# Minibinder mutations at the ScpB interface

The target was ScpB from a Bacillota bacterium, a subunit of the SMC-Scp complex that helps organize bacterial chromosomes. The structures and outcomes below were computed, not measured, so every effect on binding is a prediction.

Target sequence: MTAENPEIELAQIELSPEEIGLIEAMLFINGEPVATDEIAELTQYSAQFIDQQLTLLAKQREDRNEYGCNFFPVASGWQMVSKKEYTRILQEHFKTLNKPRKLSPTTLETLAIIASKQPISRPEIEMIRGVSADYGVNQLLLLGLIEETGKKPGSRANLYVTTKEFLVHFGLSSLKDLPKDKLPTRKGE

Starting binder: MSILKFLKRFLLQLFAIAVINGRFPFSTDNIKDFLDDFFGDEFAEYFGFDEEDEELVLELLEEYRRR

Co-folded model of the target and the binder:
């Protein structure tokens, strides 16, 4: 049985130009992240090999200015994104036409509570906020940024967590990238 | 620190991560405007944004860039 040595194999791109082009087209057409397993199925390689190859390719392209876009790992998959050095110029060009409509501040507050304390129930969110969380939770569910993940033990209250769409929205590869500070608590008050 | 101030700090960290990962354009000029573009037009008004917050964003960007 042959032992694997991934550091040696990470030095070389083994995907053919045609295979790279196929993956790029797939990511471009889809617009949303594509699971590594789906890319692996299309290309007939293992998911591990696809992750290794795209990571190396992204690294090689990072400093190459002829590429306006690059591969980006997100939500256990890959997405084609514009490179950061071009984003500022393009946003300045489209600023008045592309001003985004984002979450209301109160909904954003609710999202931050969920992201930092998940899994969390609506009563727990309300305890932290001091007001009803109904609107914010319902908006976040509608937008697909949070989802229900079962019941709180010993309670009928649903538990909420962030979704893959949340990771995409903020450009996180995984939940491990979240800030690790704890929310303040008001014990004994 | 207050709950609102903690949540602002949490959100500023998410912003810094998004900038470093190339998901959002950034210039150190008009940091407040970039935050309002990223989170929504009322972000700075609702959470407050002062020189301390501006310094925090710059420190976070420097910290995450070194990773």
């Amino acid at each position: 049985m042959t032992a694997e040595n991934p550091e040696i194999e990470l030095a070389q791109i083994e995907l053919s130009p045609e295979e790279i082009g196929l993956i790029e087209a797939m990511l471009f057409i889809n617009g949303e992240p594509v699971a590594t397993d789906e890319i692996a199925e299309l290309t007939q390689y293992s998911a591990q090999f696809i992750d290794q190859q795209l990571t190396l390719l992204a690294k090689q392209r990072e400093d190459r200015n002829e590429y306006g876009c690059n591969f980006f790992p997100v939500a256990s998959g890959w997405q084609m994104v514009s490179k950061k050095e071009y984003t500022r110029i393009l946003q300045e060009h489209f600023k008045t036409l592309n001003k985004p409509r984002k979450l209301s501040p109160t909904t954003l507050e609710t999202l931050a509570i969920i992201a930092s304390k998940q899994p969390i129930s609506r009563p727990e969110i309300e305890m932290i906020r001091g007001v009803s969380a109904d609107y914010g939770v319902n908006q976040l569910l509608l937008l697909g940024l949070i989802e229900e993940t079962g019941k709180k033990p010993g309670s009928r209250a649903n538990l909420y967590v962030t979704t893959k769409e949340f990771l995409v929205h903020f450009g996180l590869s995984s939940l491990k990238d979240l800030p690790k500070d704890k929310l303040p608590t008001r014990k004994g008050e | 620190m207050s709950i609102l101030k903690f949540l602002k700090r949490f959100l500023l960290q998410l912003f810094a991560i998004a900038v470093i990962n190339g998901r959002f354009p950034f210039s150190t000029d008009n940091i407040k405007d970039f935050l309002d573009d990223f989170f929504g037009d009322e972000f700075a008004e609702y959470f407050g944004f002062d020189e301390e917050d501006e310094e925090l964003v710059l420190e976070l960007l420097e910290e995450y860039r070194r990773r």

The site combined a helical face of the target (P105 to S116) with a loop region (F170 to P184) containing the acidic residues D177 and D181. Helix 1 of the 67-residue binder lay across both, with helices 2 and 3 alongside. Below, residues numbered above 67 belong to the target and all others to the binder. Each step mutated the parent sequence, meaning the best design up to that point.

## Helix 1 and the flanking aromatic residues

Step 1 introduced F39K+D41V, and the modelled interaction was about as strong as before. In helix 2, F39 had packed against target L108 and F170, whereas lysine found no lasting partner. Loop position 41 made no stable contact in either form. Binder F15 picked up both of F39's partners, which may have offset the loss. The parent sequence was kept.

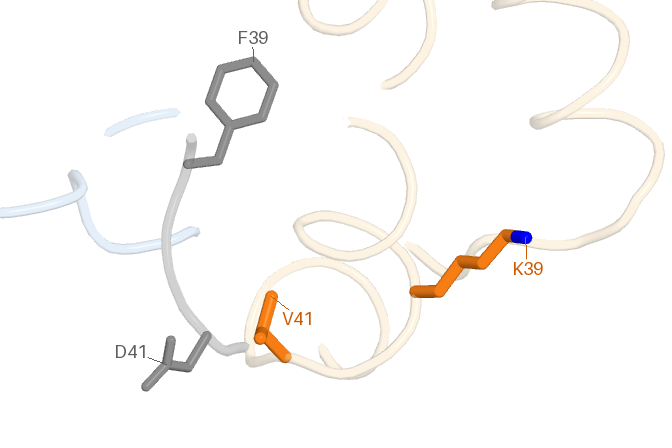
F39K+D41V, with the old binder laid onto the new pose, old side chains in gray and new ones in orange; target residues, blue in the close-ups, are too distant to appear here. Here and below, any dashes link polar atoms that lie close in one sampled model; the text follows the consensus of the predictions, so the two can differ.

In step 2, F6Y+L14S gave a much poorer predicted binder. Y6 kept the contacts of F6 with target D181 to P184, reached S116 and hydrogen-bonded to the D181 backbone. L14 had rested on F170 and L172, but serine only grazed F170. Placing a small polar residue against this hydrophobic patch was the likelier cause, although the mutations were not separated.

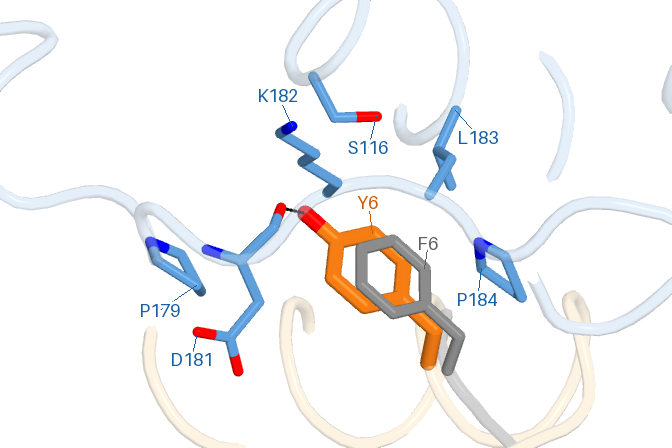
F6Y beside target S116, P179 and D181 to P184.

Step 3, Q13Y+P25R, weakened the modelled interaction. Y13 kept target P179 and added P184, while binder F6 lost most of its contacts nearby, perhaps through crowding. In the loop after helix 1, P25 had lain against T87, R88 and Q91, and arginine held none of them. Either mutation could have been responsible.

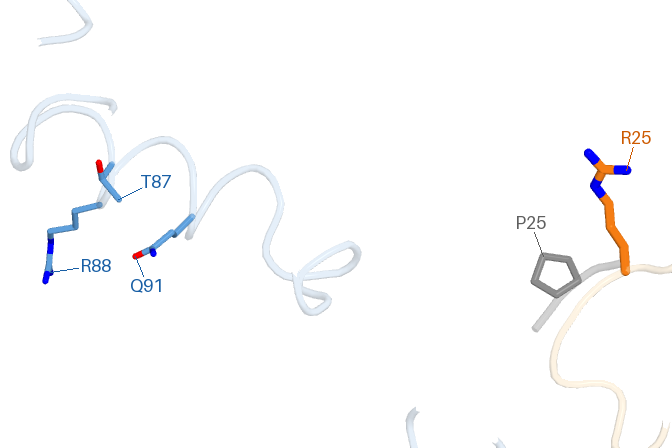
P25R near target T87, R88 and Q91.

The F38L+F43G+Y46W combination of step 4 was expected to hurt considerably. L38 in helix 2 lost target F170. In helix 3, G43 gave up the packing on L108, and W46 still met P105 and E109 but lacked tyrosine's hydrogen bond to E109. Glycine may also have loosened the helix. The starting design remained the parent sequence.

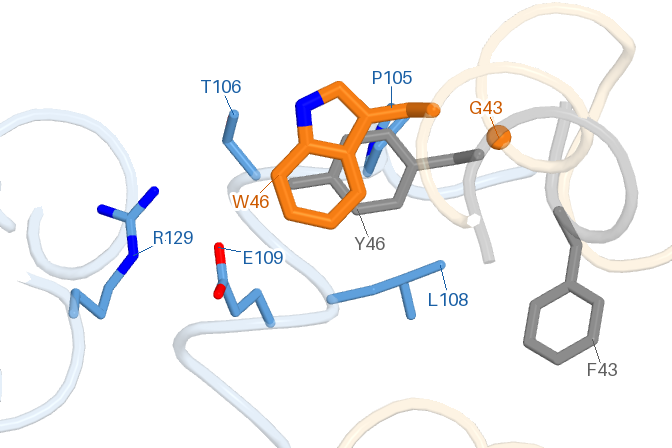
Y46W and F43G with target P105, T106, L108, E109 and R129.

## Helix 1 and the loop contacts

With L7V+I17R in step 5, the modelled interaction became stronger. The smaller V7 retained target E109 and A112 but no longer reached I113 or L183. R17 preserved isoleucine's packing on L172 and D177 and added a salt bridge to D177, while binder Q13 and N21 gained hydrogen bonds to D181 and D177, respectively. Arginine plausibly suited this spot because its long stem can pack while its tip pairs with an acid. Both mutations were carried forward, their separate effects unknown.

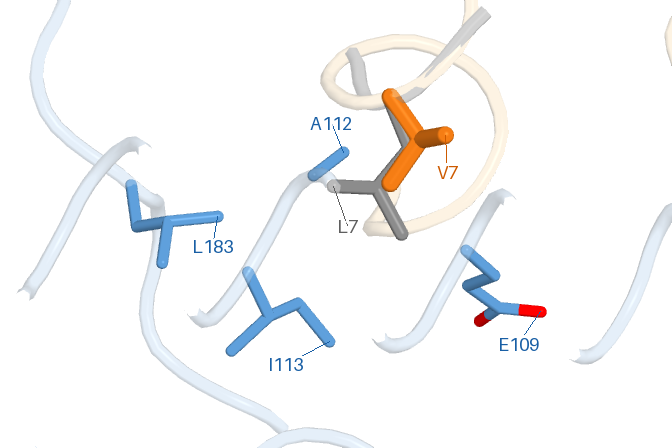
L7V facing target E109, A112, I113 and L183.

Step 6 tested I3L+F6W+P25N and left predicted binding essentially unchanged. L3 added target I113 to the existing I128 contact. W6 reached A112 and hydrogen-bonded to the backbone of D181 and K182. Against these gains, N25 lost T87 and R88, and binder Y46 lost its hydrogen bond to E109. None of these mutations was kept at this step.

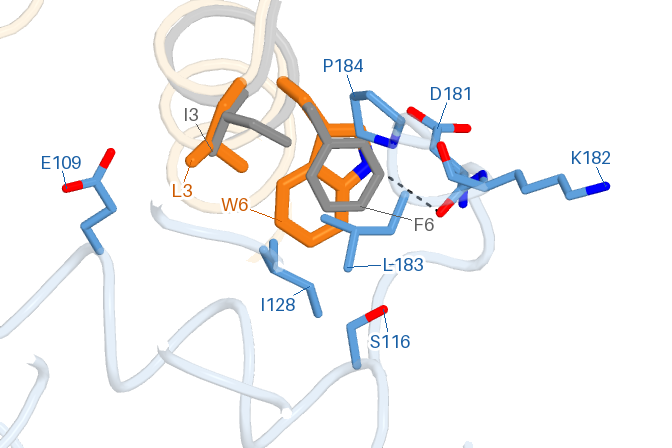
F6W and I3L with target E109, S116, I128 and D181 to P184.

Step 7, L14I+L56R, produced a better predicted binder. I14 stayed on target F170 and exchanged L172 for L178 and P179. Position 56, in helix 4, had no persistent target contact before or after. A better fit of the branched isoleucine to the hydrophobic patch was a reasonable inference, although an indirect effect of R56 could not be excluded. Both entered the parent sequence.

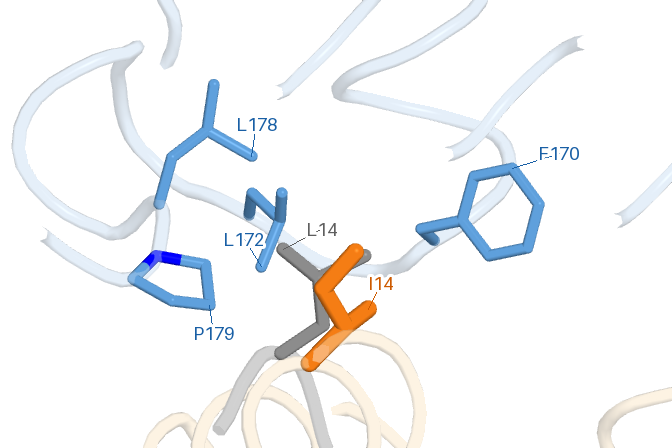
L14I among target F170, L172, L178 and P179.

In step 8, A18Y+G40Q made the modelled interaction much weaker. Both original residues had only brushed the target. Y18 in helix 1 now packed on F170 and G171, and Q40 in the loop on K102 and P105. However, binder R17 lost its salt bridge to D177, I14 lost L178 and L11 lost A112. The added bulk may have shifted helix 1 out of its preferred fit.

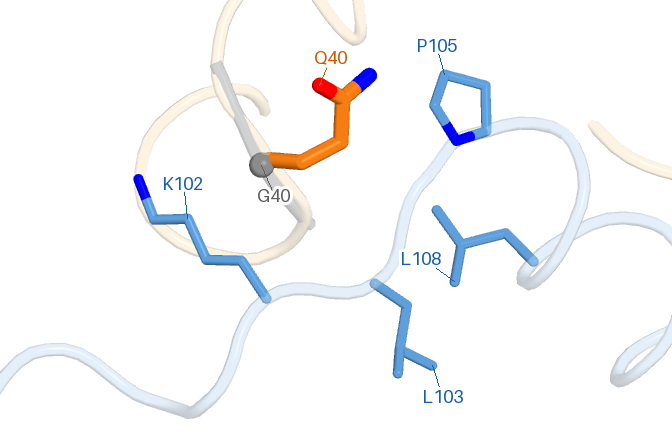
G40Q beside target K102, L103, P105 and L108.

## The end of helix 1 and helix 3

Step 9 combined V7H+N21Q+Y46K and yielded a far poorer predicted binder, for which no reliable bound arrangement emerged. In the parent sequence, V7 had packed on target E109 and A112, and Y46 had hydrogen-bonded to E109. N21 had rested on F72 and hydrogen-bonded to D177 and the G171 backbone. Without a dependable structure, the loss could not be traced to any one of them.

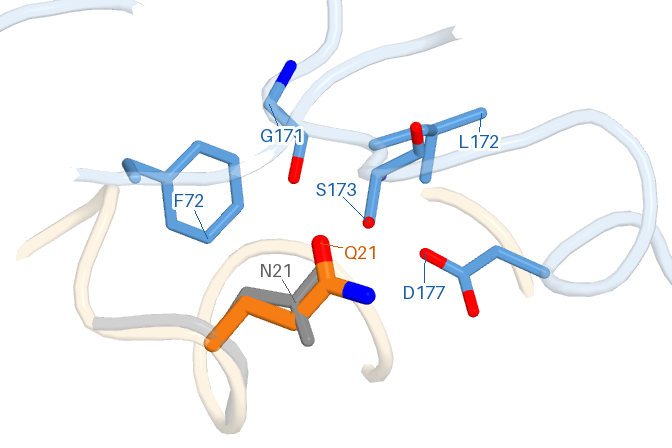
N21Q, with the variant laid onto the earlier pose, near target F72, G171, L172, S173 and D177.

N21Q+F43L+F47N, in step 10, was also expected to hurt greatly, and the binder again could not be placed with confidence. F43 and F47 had only lightly touched target L108 and P105, though they may have supported the binder's fold. N21Q was common to steps 9 and 10, suggesting that the longer glutamine could not reproduce asparagine's hydrogen bonds, but it was never tested alone.

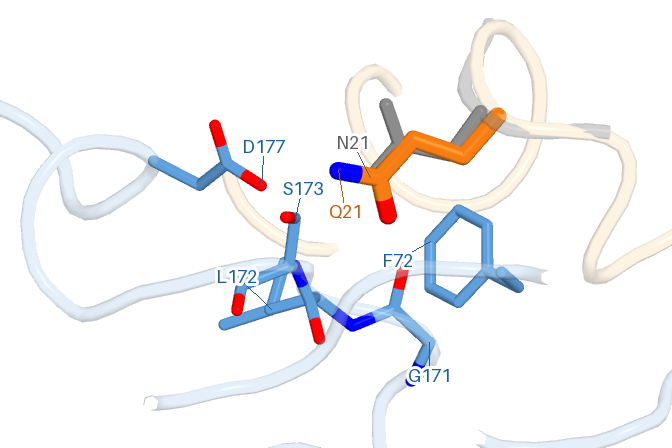
N21Q in the step 10 variant, overlaid on the earlier pose beside target F72, G171 to S173 and D177.

## The N-terminal part of helix 1

Step 11, F6L+E42D, had no clear effect on the modelled interaction. F6 had spanned target S116 and D181 to L183, whereas L6 met only P184. In the loop, D42 settled against P105, which glutamate had merely skimmed. An aromatic ring at position 6 therefore appeared dispensable in this combination. The parent sequence stayed as it was.

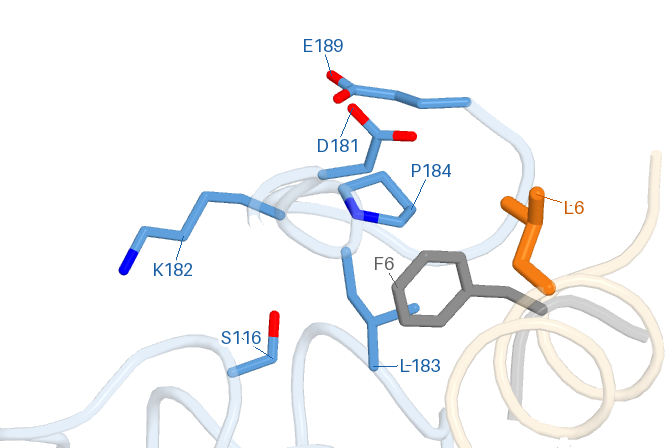
F6L with target S116, D181 to P184 and E189.

The I3L+L58K variant of step 12 was neither a better nor a poorer predicted binder, and it was set aside. L3 extended from target I128 to E109 and I113, but binder L11 lost A112 and Y46 lost its hydrogen bond to E109. Position 58 in helix 4 formed no stable contact with either side chain.

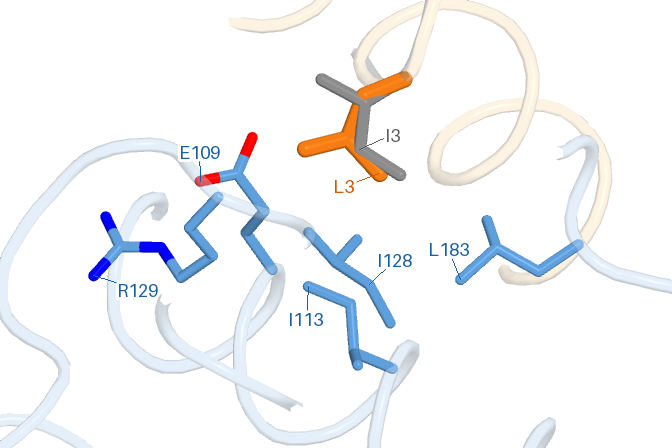
I3L facing target E109, I113, I128, R129 and L183.

In step 13, I3L+L11Y+F34L strengthened the modelled interaction. L3 reached target E109, I113 and R129 as well as I128. Y11 kept leucine's packing on L108 and A112, added F170, and hydrogen-bonded to the backbone of L108 and A112. L34 in helix 2 only grazed R88, and binder R9 formed a salt bridge with D181. Because I3L had brought no gain in earlier combinations, Y11 was the likeliest contributor, offering a ring for the hydrophobic surface and a hydroxyl for the backbone. All three mutations were carried forward.

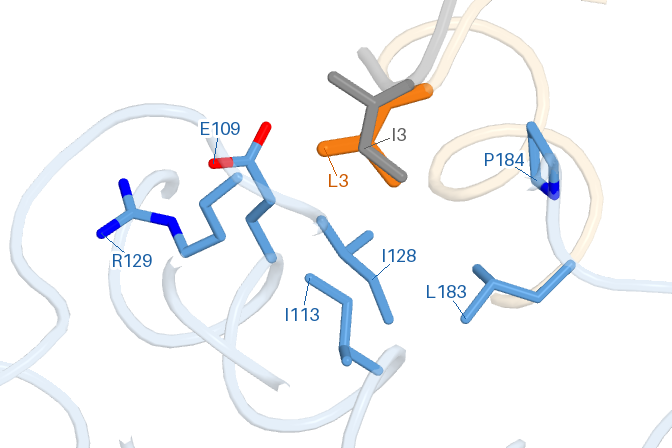
I3L with target E109, I113, I128, R129, L183 and P184.

Step 14 introduced L4K+F6W, which was expected neither to help nor to hurt. Lysine, like leucine, made only glancing contact with target E109 and formed no salt bridge. W6 added A112, S116 and a hydrogen bond to the K182 backbone, but it no longer packed on D181, and binder F10 lost A115. Neither mutation was adopted.

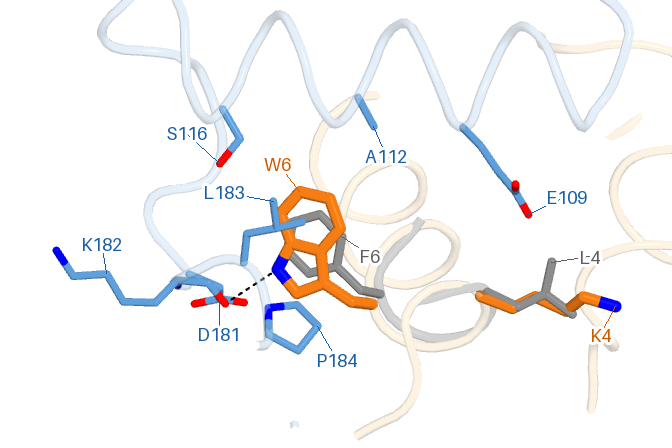
F6W and L4K near target E109, A112, S116 and D181 to P184.

Predicted binding also held level with F6W+L58K in step 15, so the parent sequence was retained. W6 again reached target A112 and S116, this time hydrogen-bonding to the backbone of both D181 and K182, while K58 remained uninvolved. The contacts did not explain why this richer set of interactions brought no benefit.

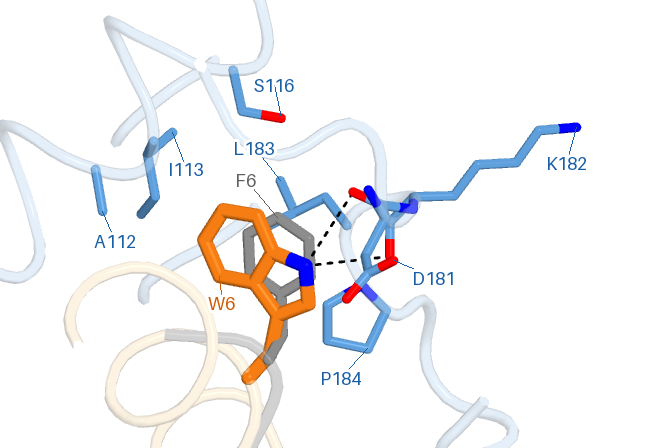
F6W against target A112, I113, S116 and D181 to P184.

## Helices 2 and 3

Step 16, F6L+D37P, gave a poorer predicted binder. L6 kept only target P184 from phenylalanine's contacts. P37 removed a like-charge approach between D37 and target E92, but binder R23 lost V81 and its hydrogen bond to the S82 backbone. Since F6L had been tolerated in step 11, albeit in an earlier parent sequence, distortion of helix 2 by proline was the more plausible cause.

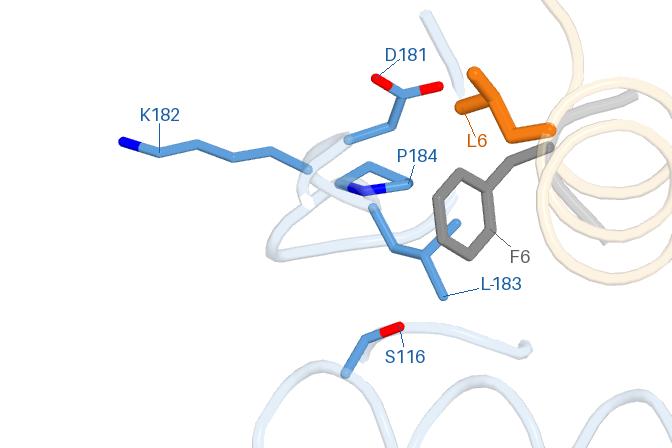
F6L near target S116 and D181 to P184.

With F24L+F43A in step 17, the modelled interaction stayed about the same, and the parent sequence was kept. L24 in the loop lost target Q91. A43 only skimmed L103, P105 and L108, but binder F47 moved onto L108 and may have compensated. This suggested that losing the F43 ring did not by itself explain steps 4 and 10.

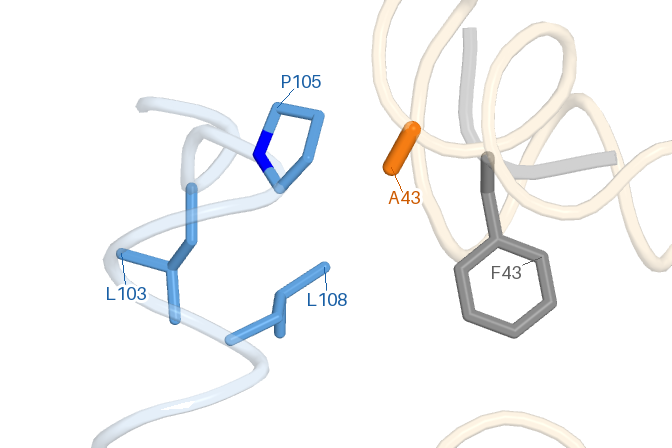
F43A beside target L103, P105 and L108.

## What the target wants from a binder

The best design came from step 13 and carried I3L+L7V+L11Y+L14I+I17R+F34L+L56R. It was a far better predicted binder than the starting design, with a confidently modelled interface.

Final binder: MSLLKFVKRFYLQIFARAVINGRFPFSTDNIKDLLDDFFGDEFAEYFGFDEEDEERVLELLEEYRRR

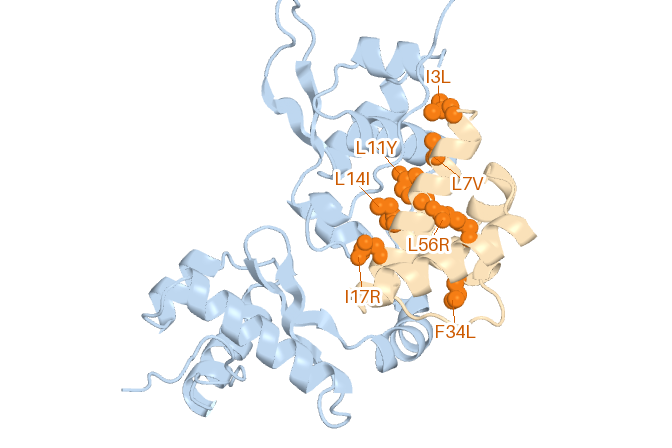
The whole final complex, with the target in pale blue, the binder in pale orange and side chains that differ from the start as orange spheres.

The predictions favored an interface carried by helix 1, with aliphatic side chains at binder positions 3 and 7 against the target's E109, A112, I113 and I128. At the center, they favored F10 on A112, A115 and P179, a tyrosine at 11 that both packs and hydrogen-bonds to the L108 and A112 backbone, and a branched hydrophobic residue at 14 against F170, L172 and P179. The acidic target loop was matched by R17 at D177 and by R9 and Q13 at D181. N21 and R23 held the F72 and G171 edge through packing and backbone hydrogen bonds.

Position 6 accepted phenylalanine or tryptophan with no predicted preference, and the rings at 24, 39 and 43 were replaceable in the combinations tried. The predictions disfavored designs with serine at 14, glutamine at 21, added bulk at 18 and 40, proline or glycine in helices 2 and 3, a replacement for Y46, or the Q13Y+P25R pair. Each of these came with other mutations, so the individual assignments remain inferences.